# A nanobody on the strand face of a DUF4354 protein

## The target and its site

The target is a DUF4354 family protein from *Pseudomonas aeruginosa*; the sequence below may be one domain of it. "DUF" marks a domain of unknown function.

Target sequence: PPAISRFFTLLPLGISHPLSVFARQGDKGSVSVGDKHFRTQAFKVRLVNAAKSEISLKNSCLVAQSAAGQSFRLDTVDEELTADTLKPGASVEGDAIFASEDDAVYGASLVRLSDRCK

The binder is a nanobody, a single antibody domain that binds mainly through three loops, CDR1 to CDR3. Residues are numbered sequentially along each chain.

Starting nanobody: QVQLQESGGGSVQAGGSLKLSCAASGRTSRLMLMGWFRQAPGQDREFVATIWRSGITYYADSVKGRFTISRDNAKNTGYLQMNSLKPEDTAVYYCAALRWGQPGFSDDDLYWGQGTQVTVSS

Predicted starting complex, target first:
Amino acid sequence: PPAISRFFTLLPLGISHPLSVFARQGDKGSVSVGDKHFRTQAFKVRLVNAAKSEISLKNSCLVAQSAAGQSFRLDTVDEELTADTLKPGASVEGDAIFASEDDAVYGASLVRLSDRCK
Amino acid sequence: QVQLQESGGGSVQAGGSLKLSCAASGRTSRLMLMGWFRQAPGQDREFVATIWRSGITYYADSVKGRFTISRDNAKNTGYLQMNSLKPEDTAVYYCAALRWGQPGFSDDDLYWGQGTQVTVSS
Repeated sequence: PPAISRFFTLLPLGISHPLSVFARQGDKGSVSVGDKHFRTQAFKVRLVNAAKSEISLKNSCLVAQSAAGQSFRLDTVDEELTADTLKPGASVEGDAIFASEDDAVYGASLVRLSDRCK
Repeated sequence: QVQLQESGGGSVQAGGSLKLSCAASGRTSRLMLMGWFRQAPGQDREFVATIWRSGITYYADSVKGRFTISRDNAKNTGYLQMNSLKPEDTAVYYCAALRWGQPGFSDDDLYWGQGTQVTVSS
């Protein structure tokens, strides 16, 4: 069954962040090729700009994360989630698929935007 | 629902190079994995190389350092650059692709090309 995870960028007391990232787990996958075994975890992701100004996403990337703090790289993502900007009040949604060489990605429970995209 | 067409095979002397291409058509959204396998006469099909949409690559030990896999996601095309070819590289080379299904992963999304012959003479 799908697990639902949500992530807001939370700031110290008295500050609200206008960009919201909503994500829920989708299907798991595994692929064996040669002697390598890969696992995938899909998330349904929605990005919402609640601000009155446009937000740039050019230097941002989606990262999935486990409760233990391990991060997982995005492999495949729907085009709707690749926009460079998000207009005031707009939202976009789509699937994002994360992968790992072991089964650790199955423990991914939240999705966040990162400014460290490598 | 995905069709794969290989090209670039042929004959070459040992030490030579060839570049294989695999063009995908049809339902090519979400082509997560592209790869190459080969089969010599009388042998089982063996893994050569694979590349994820993210660019992560894996190679069989027998080709590491000599073969380079790449892909152009905008063109839905994968490539295999084969350098320093040896007679034991002689085989039919098959392109394979794995498509992530909607709303999730499905094993039935694996696709194969028809193969292209590579012959390396001494």

The site is mostly a face of β-strands. Val31, Val33, Phe38, Ala42 and Ile97 give it a greasy middle, with Thr40 among them. Around this lie charged residues: Asp27, Asp75, Asp78, Asp95 and Glu101 are acidic, while Lys36 is basic. In the starting model, the binder's Arg30 paired with Asp78 and Asp95, Trp100 lay against Asp27, Thr40, Ala42 and Ile97, and Phe105 covered Gly29 and Val31.

Every structure and outcome here was computed; no binder was made or tested, so all effects on binding are predictions. Each design altered the best one so far, called the template.

## The CDR2 strand: positions 50, 52 and 58

The first design made two changes in CDR2, threonine 50 to tryptophan and tryptophan 52 to serine. In the starting model, Thr50 touched the target's Val33, while Trp52 lay on Phe38, Thr40 and Asp75. Predicted affinity was higher, and both changes were carried forward. Ser52 kept contact with Phe38 and hydrogen-bonded to Asp75, while Trp50 only grazed Val33. The binder's Met32 and Leu33 now reached Phe38. The smaller serine may have made room for them, but neither change was tried alone.

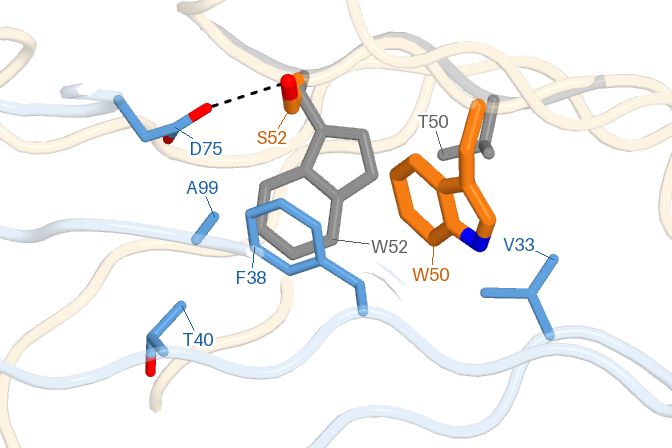
Threonine 50 to tryptophan and tryptophan 52 to serine, with the old side chains gray, the new ones orange, and target residues including Val33, Phe38 and Asp75 blue. Here and below, any dashes link polar atoms that lie close in one sampled model; only those that persist from model to model count as bonds in the text.

The next change was tyrosine 58 to asparagine, at the end of CDR2. Tyr58 had packed against the target's Val33, Lys36, His37 and Phe38, and its side chain hydrogen-bonded to the backbone of His37. The smaller residue gave a higher predicted affinity and joined the template. Asn58 touched only Lys36, yet Trp50 gained contact with Phe38 and Met32 with Ile97. Perhaps the loss of tyrosine's bulk let these neighbors settle, though the contact list alone would not have foretold a gain.

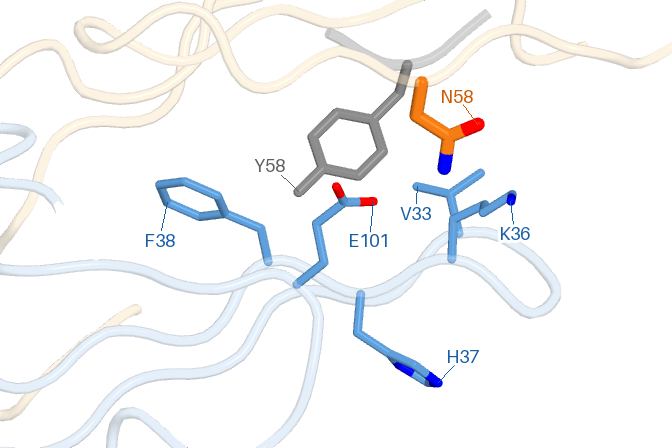
Tyrosine 58 to asparagine, beside the target's Lys36, His37 and Phe38.

Position 58 was changed again, asparagine 58 to glutamate. The template's Asn58 rested on the target's Lys36. Predicted affinity fell far below the template's, which stayed as it was. The model could not place Glu58 reliably. An acid near a lysine might be expected to help, so simple charge pairing does not explain this result.

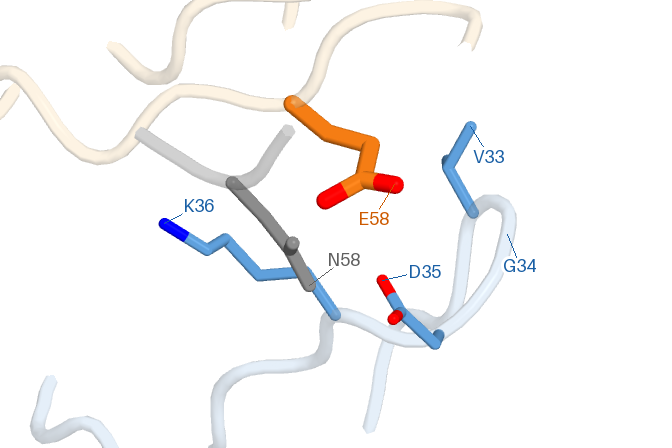
Asparagine 58 to glutamate, near the target's Lys36.

## The outer edges: positions 30 and 56

Arginine 30 to tyrosine was a change in CDR1. Arg30 formed salt bridges with the target's Asp78 and Asp95. The prediction barely moved, and the template kept its arginine. Tyr30 packed on Thr76 and Asp78 and hydrogen-bonded to Asp78, while Trp100 lost its contacts with Asp27 and Ala42. The new hydrogen bond may have roughly made up for the lost charge pairing.

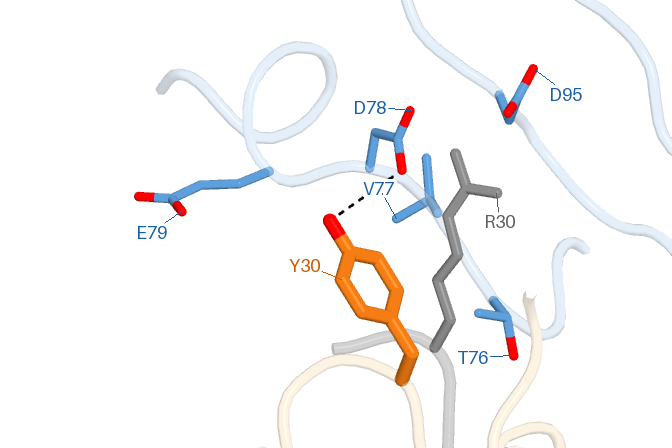
Arginine 30 to tyrosine, facing the target's Thr76, Asp78 and Asp95.

In CDR2, the next design took isoleucine 56 to threonine. Ile56 had packed against the target's Phe38, Ala99 and Glu101. Predicted affinity was about the same, and the change was not kept. Thr56 touched only Glu101, which suggests that the greasy contacts lost here counted for little.

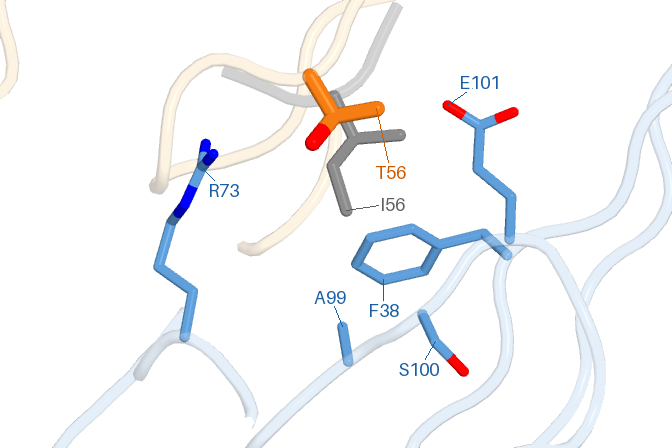
Isoleucine 56 to threonine, near the target's Phe38, Ala99 and Glu101.

## Across the loops: positions 30, 33, 58, 100 and 50

Two CDR1 changes came together, arginine 30 to tyrosine and leucine 33 to phenylalanine. Arg30 held its salt bridges to Asp78 and Asp95, and Leu33 sat against the target's Val31 and Phe38. The pair had a far lower predicted affinity and was dropped. Neither new side chain was placed with confidence. Tyrosine 30 alone had made little difference, so suspicion falls on the bulkier phenylalanine or on the combination, but phenylalanine was not tested alone.

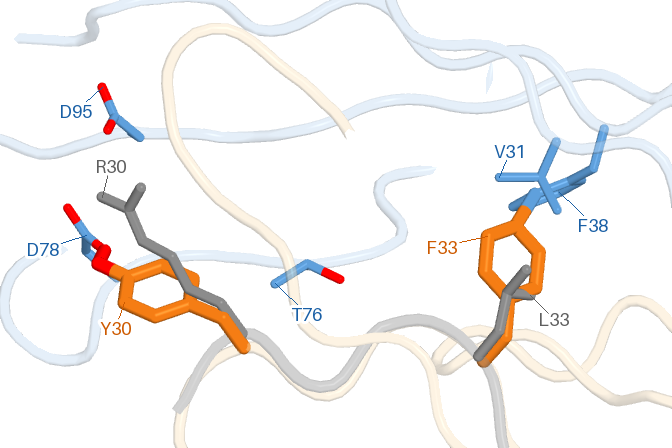
Arginine 30 to tyrosine and leucine 33 to phenylalanine, with the target's Val31, Phe38, Asp78 and Asp95.

Another pair joined asparagine 58 to tryptophan in CDR2 with tryptophan 100 to glutamate in CDR3. Asn58 touched Lys36; Trp100 covered the target's Asp27, Ala42 and Ile97. Again the predicted affinity was far lower, and the template stood. Neither new residue had a dependable position in the model. Glutamate would put negative charge near Asp27 and give up an aromatic surface, a plausible cause, but the two changes cannot be separated.

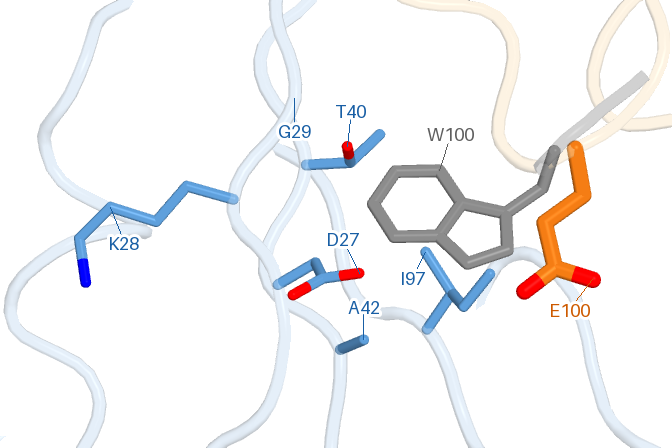
Tryptophan 100 to glutamate, from the design that also changed position 58, near the target's Asp27, Ala42 and Ile97.

Tryptophan 50 to glutamate returned to the middle of the site. Trp50 packed on the target's Val33 and Phe38. The change was rejected, with predicted affinity far lower than the template's. Glu50 had no trustworthy placement. A charged side chain is probably a poor substitute for an aromatic one beside two greasy residues.

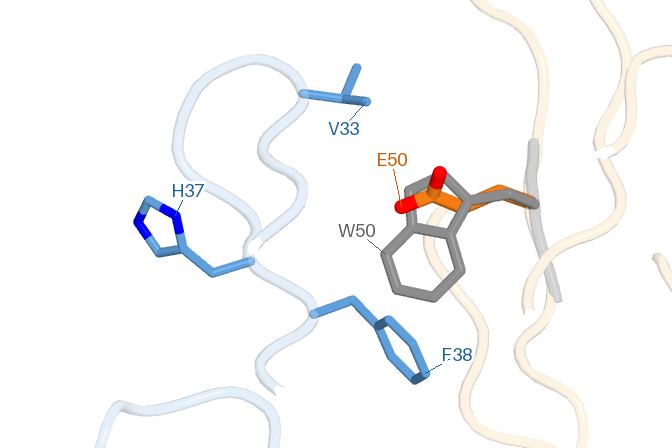
Tryptophan 50 to glutamate, laid onto the earlier design's pose, near the target's Val33, His37 and Phe38.

## The CDR3 loop and its CDR2 neighbor: positions 103, 53 and 100

Proline 103 to threonine altered the CDR3 loop. Pro103 made only a marginal contact with the target's Asp27. The threonine version had a higher predicted affinity and became the template. Thr103 touched Asp27 just as lightly, but Phe105 now also packed on Phe38 and Thr40. Losing proline's rigid ring may have let the loop adjust; the contacts at 103 itself explain nothing.

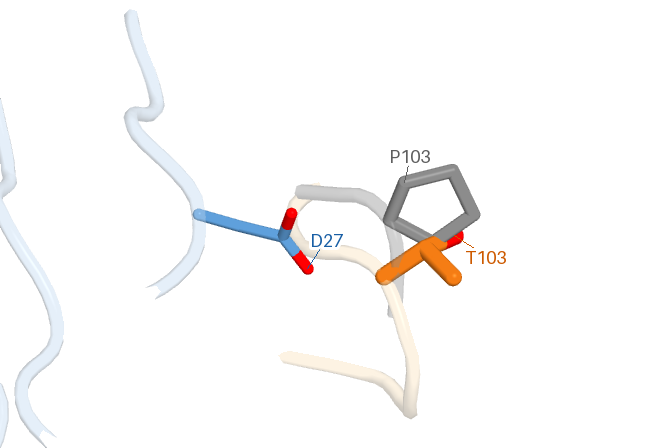
Proline 103 to threonine, beside the target's Asp27.

Arginine 53 to serine was a change in CDR2. Arg53 packed on the target's Asp75 and Thr76, and its backbone hydrogen-bonded to Asp75. Predicted affinity dropped steeply, so arginine stayed. Ser53 still formed hydrogen bonds to Asp75 and Thr76, so hydrogen bonding alone did not suffice. The likelier loss is arginine's length and positive charge beside an acid.

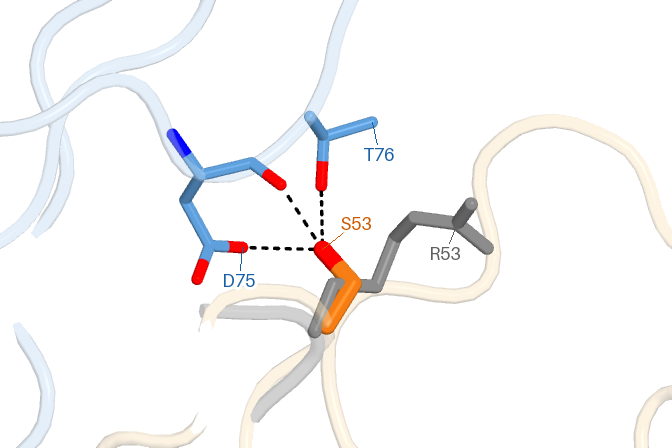
Arginine 53 to serine, at the target's Asp75 and Thr76.

Next came tryptophan 100 to phenylalanine. In the template, Trp100 spread over the target's Asp27, Lys28, Gly29, Thr40, Ala42 and Ile97. With phenylalanine, predicted affinity was lower, and the change was discarded. Phe100 kept only Ala42 and Ile97, as might be expected of a smaller ring with less reach.

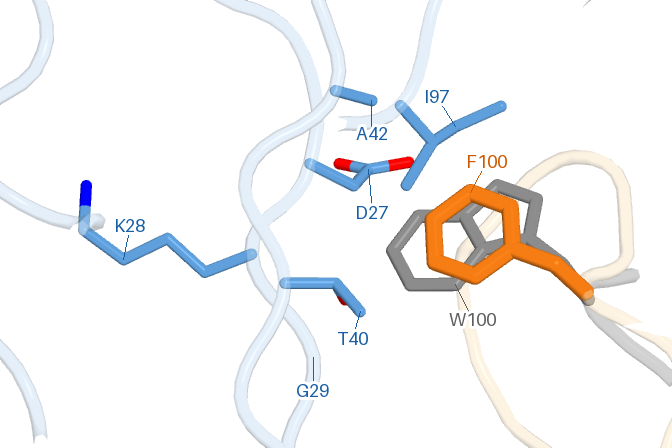
Tryptophan 100 to phenylalanine, over the target's Asp27, Thr40, Ala42 and Ile97.

## Loop turns and the greasy center: positions 33, 104, 53 and 100

Leucine 33 to tyrosine changed CDR1 once more. Leu33 packed on the target's Val31 and Phe38. The result was a far lower predicted affinity, and leucine remained. The model gave Tyr33 no reliable position. A larger, more polar side chain probably suits this greasy spot poorly.

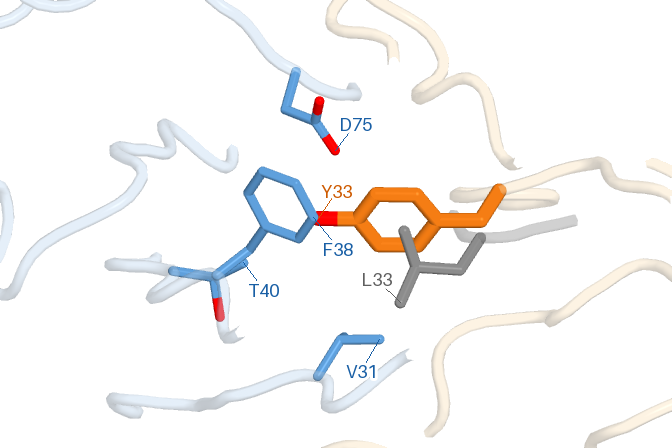
Leucine 33 to tyrosine, near the target's Val31 and Phe38.

Glycine 104 to leucine put a side chain on the CDR3 loop, where Gly104 had only brushed the target's Asp27. Predicted affinity was far lower, and the template was unchanged. Leu104 made no lasting contact with the target. Met32 lost its contacts with Asp75, Thr76 and Ile97, while Trp100 moved onto Asp95. The added bulk may have shifted the loop and its neighbors.

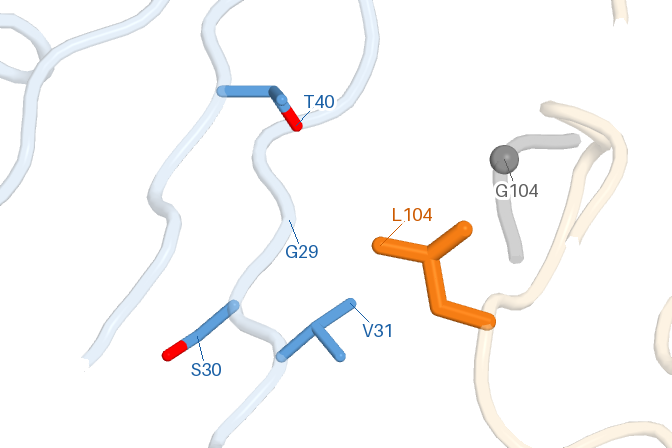
Glycine 104 to leucine, with the earlier binder laid onto the new pose, near the target's Gly29, Val31 and Thr40.

Two changes already seen singly were then combined, arginine 53 to serine and tryptophan 100 to phenylalanine. The template's Arg53 held Asp75 and Thr76, and its Trp100 covered the broad patch from Asp27 to Ile97. The double change was far weaker by prediction and went no further. Ser53 packed only on Asp75, and Phe100 only on Ala42 and Ile97. Since each had lowered predicted affinity alone, the shared loss of reach is a reasonable explanation.

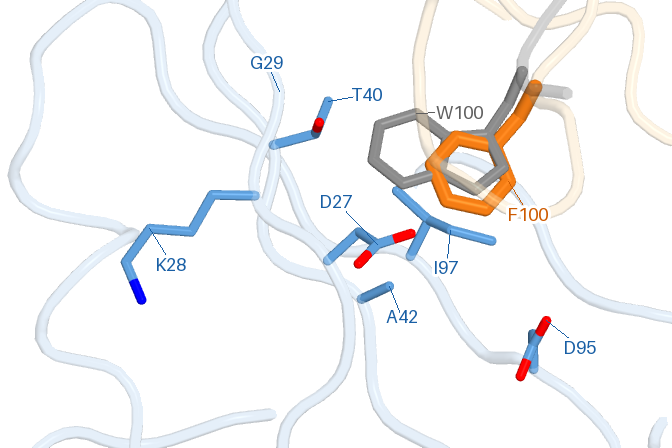
Tryptophan 100 to phenylalanine, from the design that also changed arginine 53, near the target's Asp27, Ala42 and Ile97.

## CDR2 beside Asp75, and CDR1 at the center: positions 54 and 33

Serine 54 to glutamate changed the tip of CDR2. Ser54 packed on the target's Asp75 and hydrogen-bonded to it through both backbone and side chain. Glutamate brought a far lower predicted affinity and was not adopted. Glu54 formed a salt bridge with the target's Arg73 and kept the backbone bond to Asp75, but Trp50 lost Val33. Repulsion between glutamate and Asp75 may have outweighed the new salt bridge.

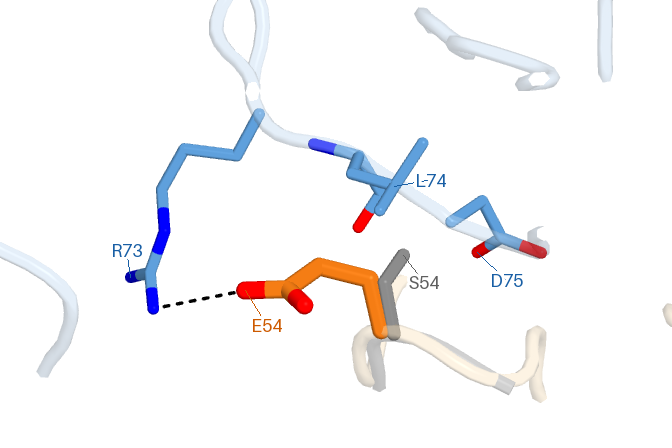
Serine 54 to glutamate, between the target's Arg73 and Asp75.

Leucine 33 to glycine removed the side chain that had packed on the target's Val31 and Phe38. Much weaker binding was predicted, and leucine was retained. Gly33 could not be placed dependably. With no side chain, it had nothing to fill the greasy spot.

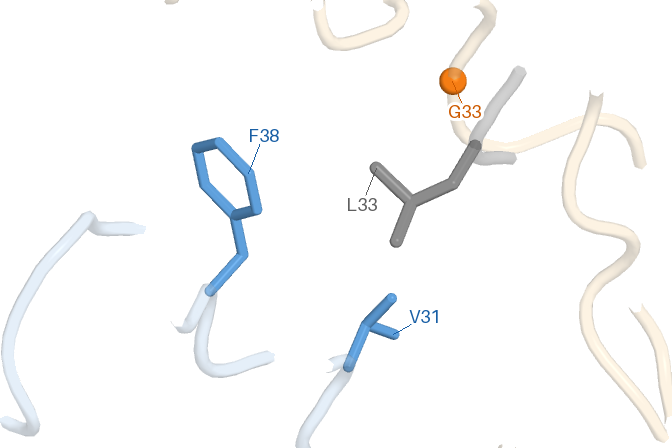
Leucine 33 to glycine, near the target's Val31 and Phe38.

## CDR3 and the CDR2 turn: positions 105, 55 and 104

Phenylalanine 105 to tyrosine added one hydroxyl group in CDR3. Phe105 packed on the target's Gly29, Ser30, Val31, Phe38 and Thr40. Predicted affinity was lower, so phenylalanine stayed. Tyr105 hydrogen-bonded to Thr40 but lost Phe38, and Trp100 let go of Lys28 and Gly29. The polar group probably cost more in greasy packing than its hydrogen bond returned.

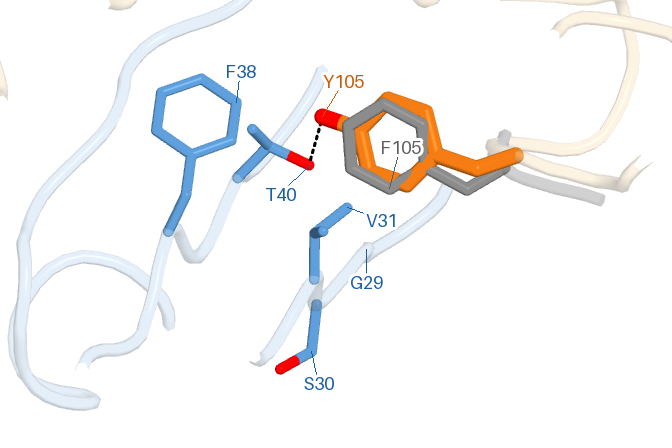
Phenylalanine 105 to tyrosine, near the target's Val31, Phe38 and Thr40.

Glycine 55 to asparagine changed the CDR2 turn, where Gly55 had no steady contact with the target. Predicted affinity hardly differed, and glycine was kept. Asn55 made no steady contact either, which fits a position facing away from the interface's main work.

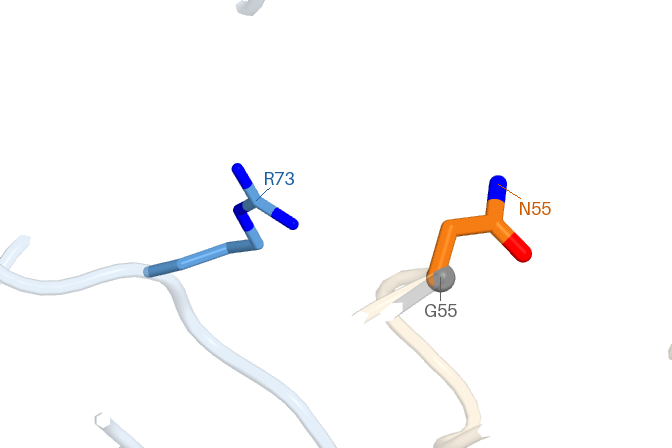
Glycine 55 to asparagine, near the target's Arg73.

Glycine 104 to aspartate revisited the CDR3 position that just grazed Asp27. Predicted affinity was again far lower, and the template stood. Asp104 held no steady contact, Met32 lost Asp75, Thr76 and Ile97, and Trp100 gained Asp95. Leucine had produced the same shifts, so negative charge alone is unlikely to be the cause; any side chain here may disturb the loop.

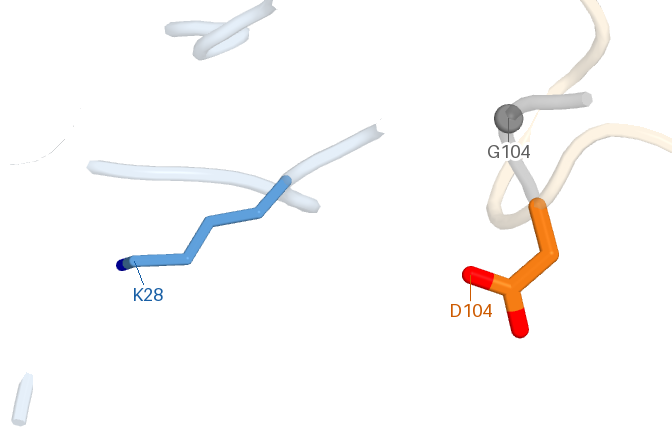
Glycine 104 to aspartate, near the target's Lys28.

## The whole interface

The best design was the one that gained threonine 103. It also carries tryptophan 50, serine 52 and asparagine 58. Its predicted affinity was far higher than the starting nanobody's, though confidence in the modelled interface is only moderate.

Final nanobody: QVQLQESGGGSVQAGGSLKLSCAASGRTSRLMLMGWFRQAPGQDREFVAWISRSGITNYADSVKGRFTISRDNAKNTGYLQMNSLKPEDTAVYYCAALRWGQTGFSDDDLYWGQGTQVTVSS

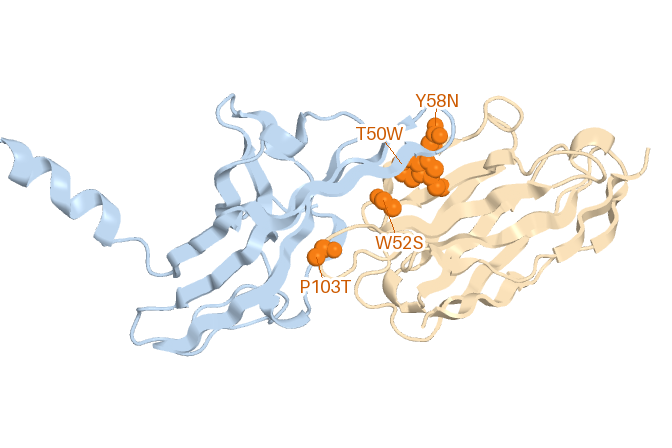
The final complex, with the target pale blue, the binder pale orange, and the changed side chains at positions 50, 52, 58 and 103 as orange spheres.

## What this target wants from a binder

The predictions favor a greasy core with exact sizes. Leucine suits position 33, against the target's Val31 and Phe38: glycine and tyrosine both did far worse, as did phenylalanine, though only alongside a second change. Tryptophan suits position 100, where phenylalanine reached less of the target, and phenylalanine suits 105, where tyrosine was weaker. Tryptophan is also favored at 50 and glutamate is not, although tryptophan arrived together with serine 52.

Around Asp75, the predictions favor arginine at 53 and a small hydrogen-bonding serine at 54, with no added acid. Asparagine at 58 outdid tyrosine, while glutamate there was poor for reasons the contacts leave open. Arginine or tyrosine at 30 can serve the acidic edge about equally well.

Residues with little contact can still matter. Position 104 appears to need glycine, and threonine at 103 is preferred to proline, yet 55 and 56 tolerated the changes tried. Above all, the predictions advise against putting acids at 50, 54, 58 or 104, and against trading the large aromatic at 100 for a smaller one.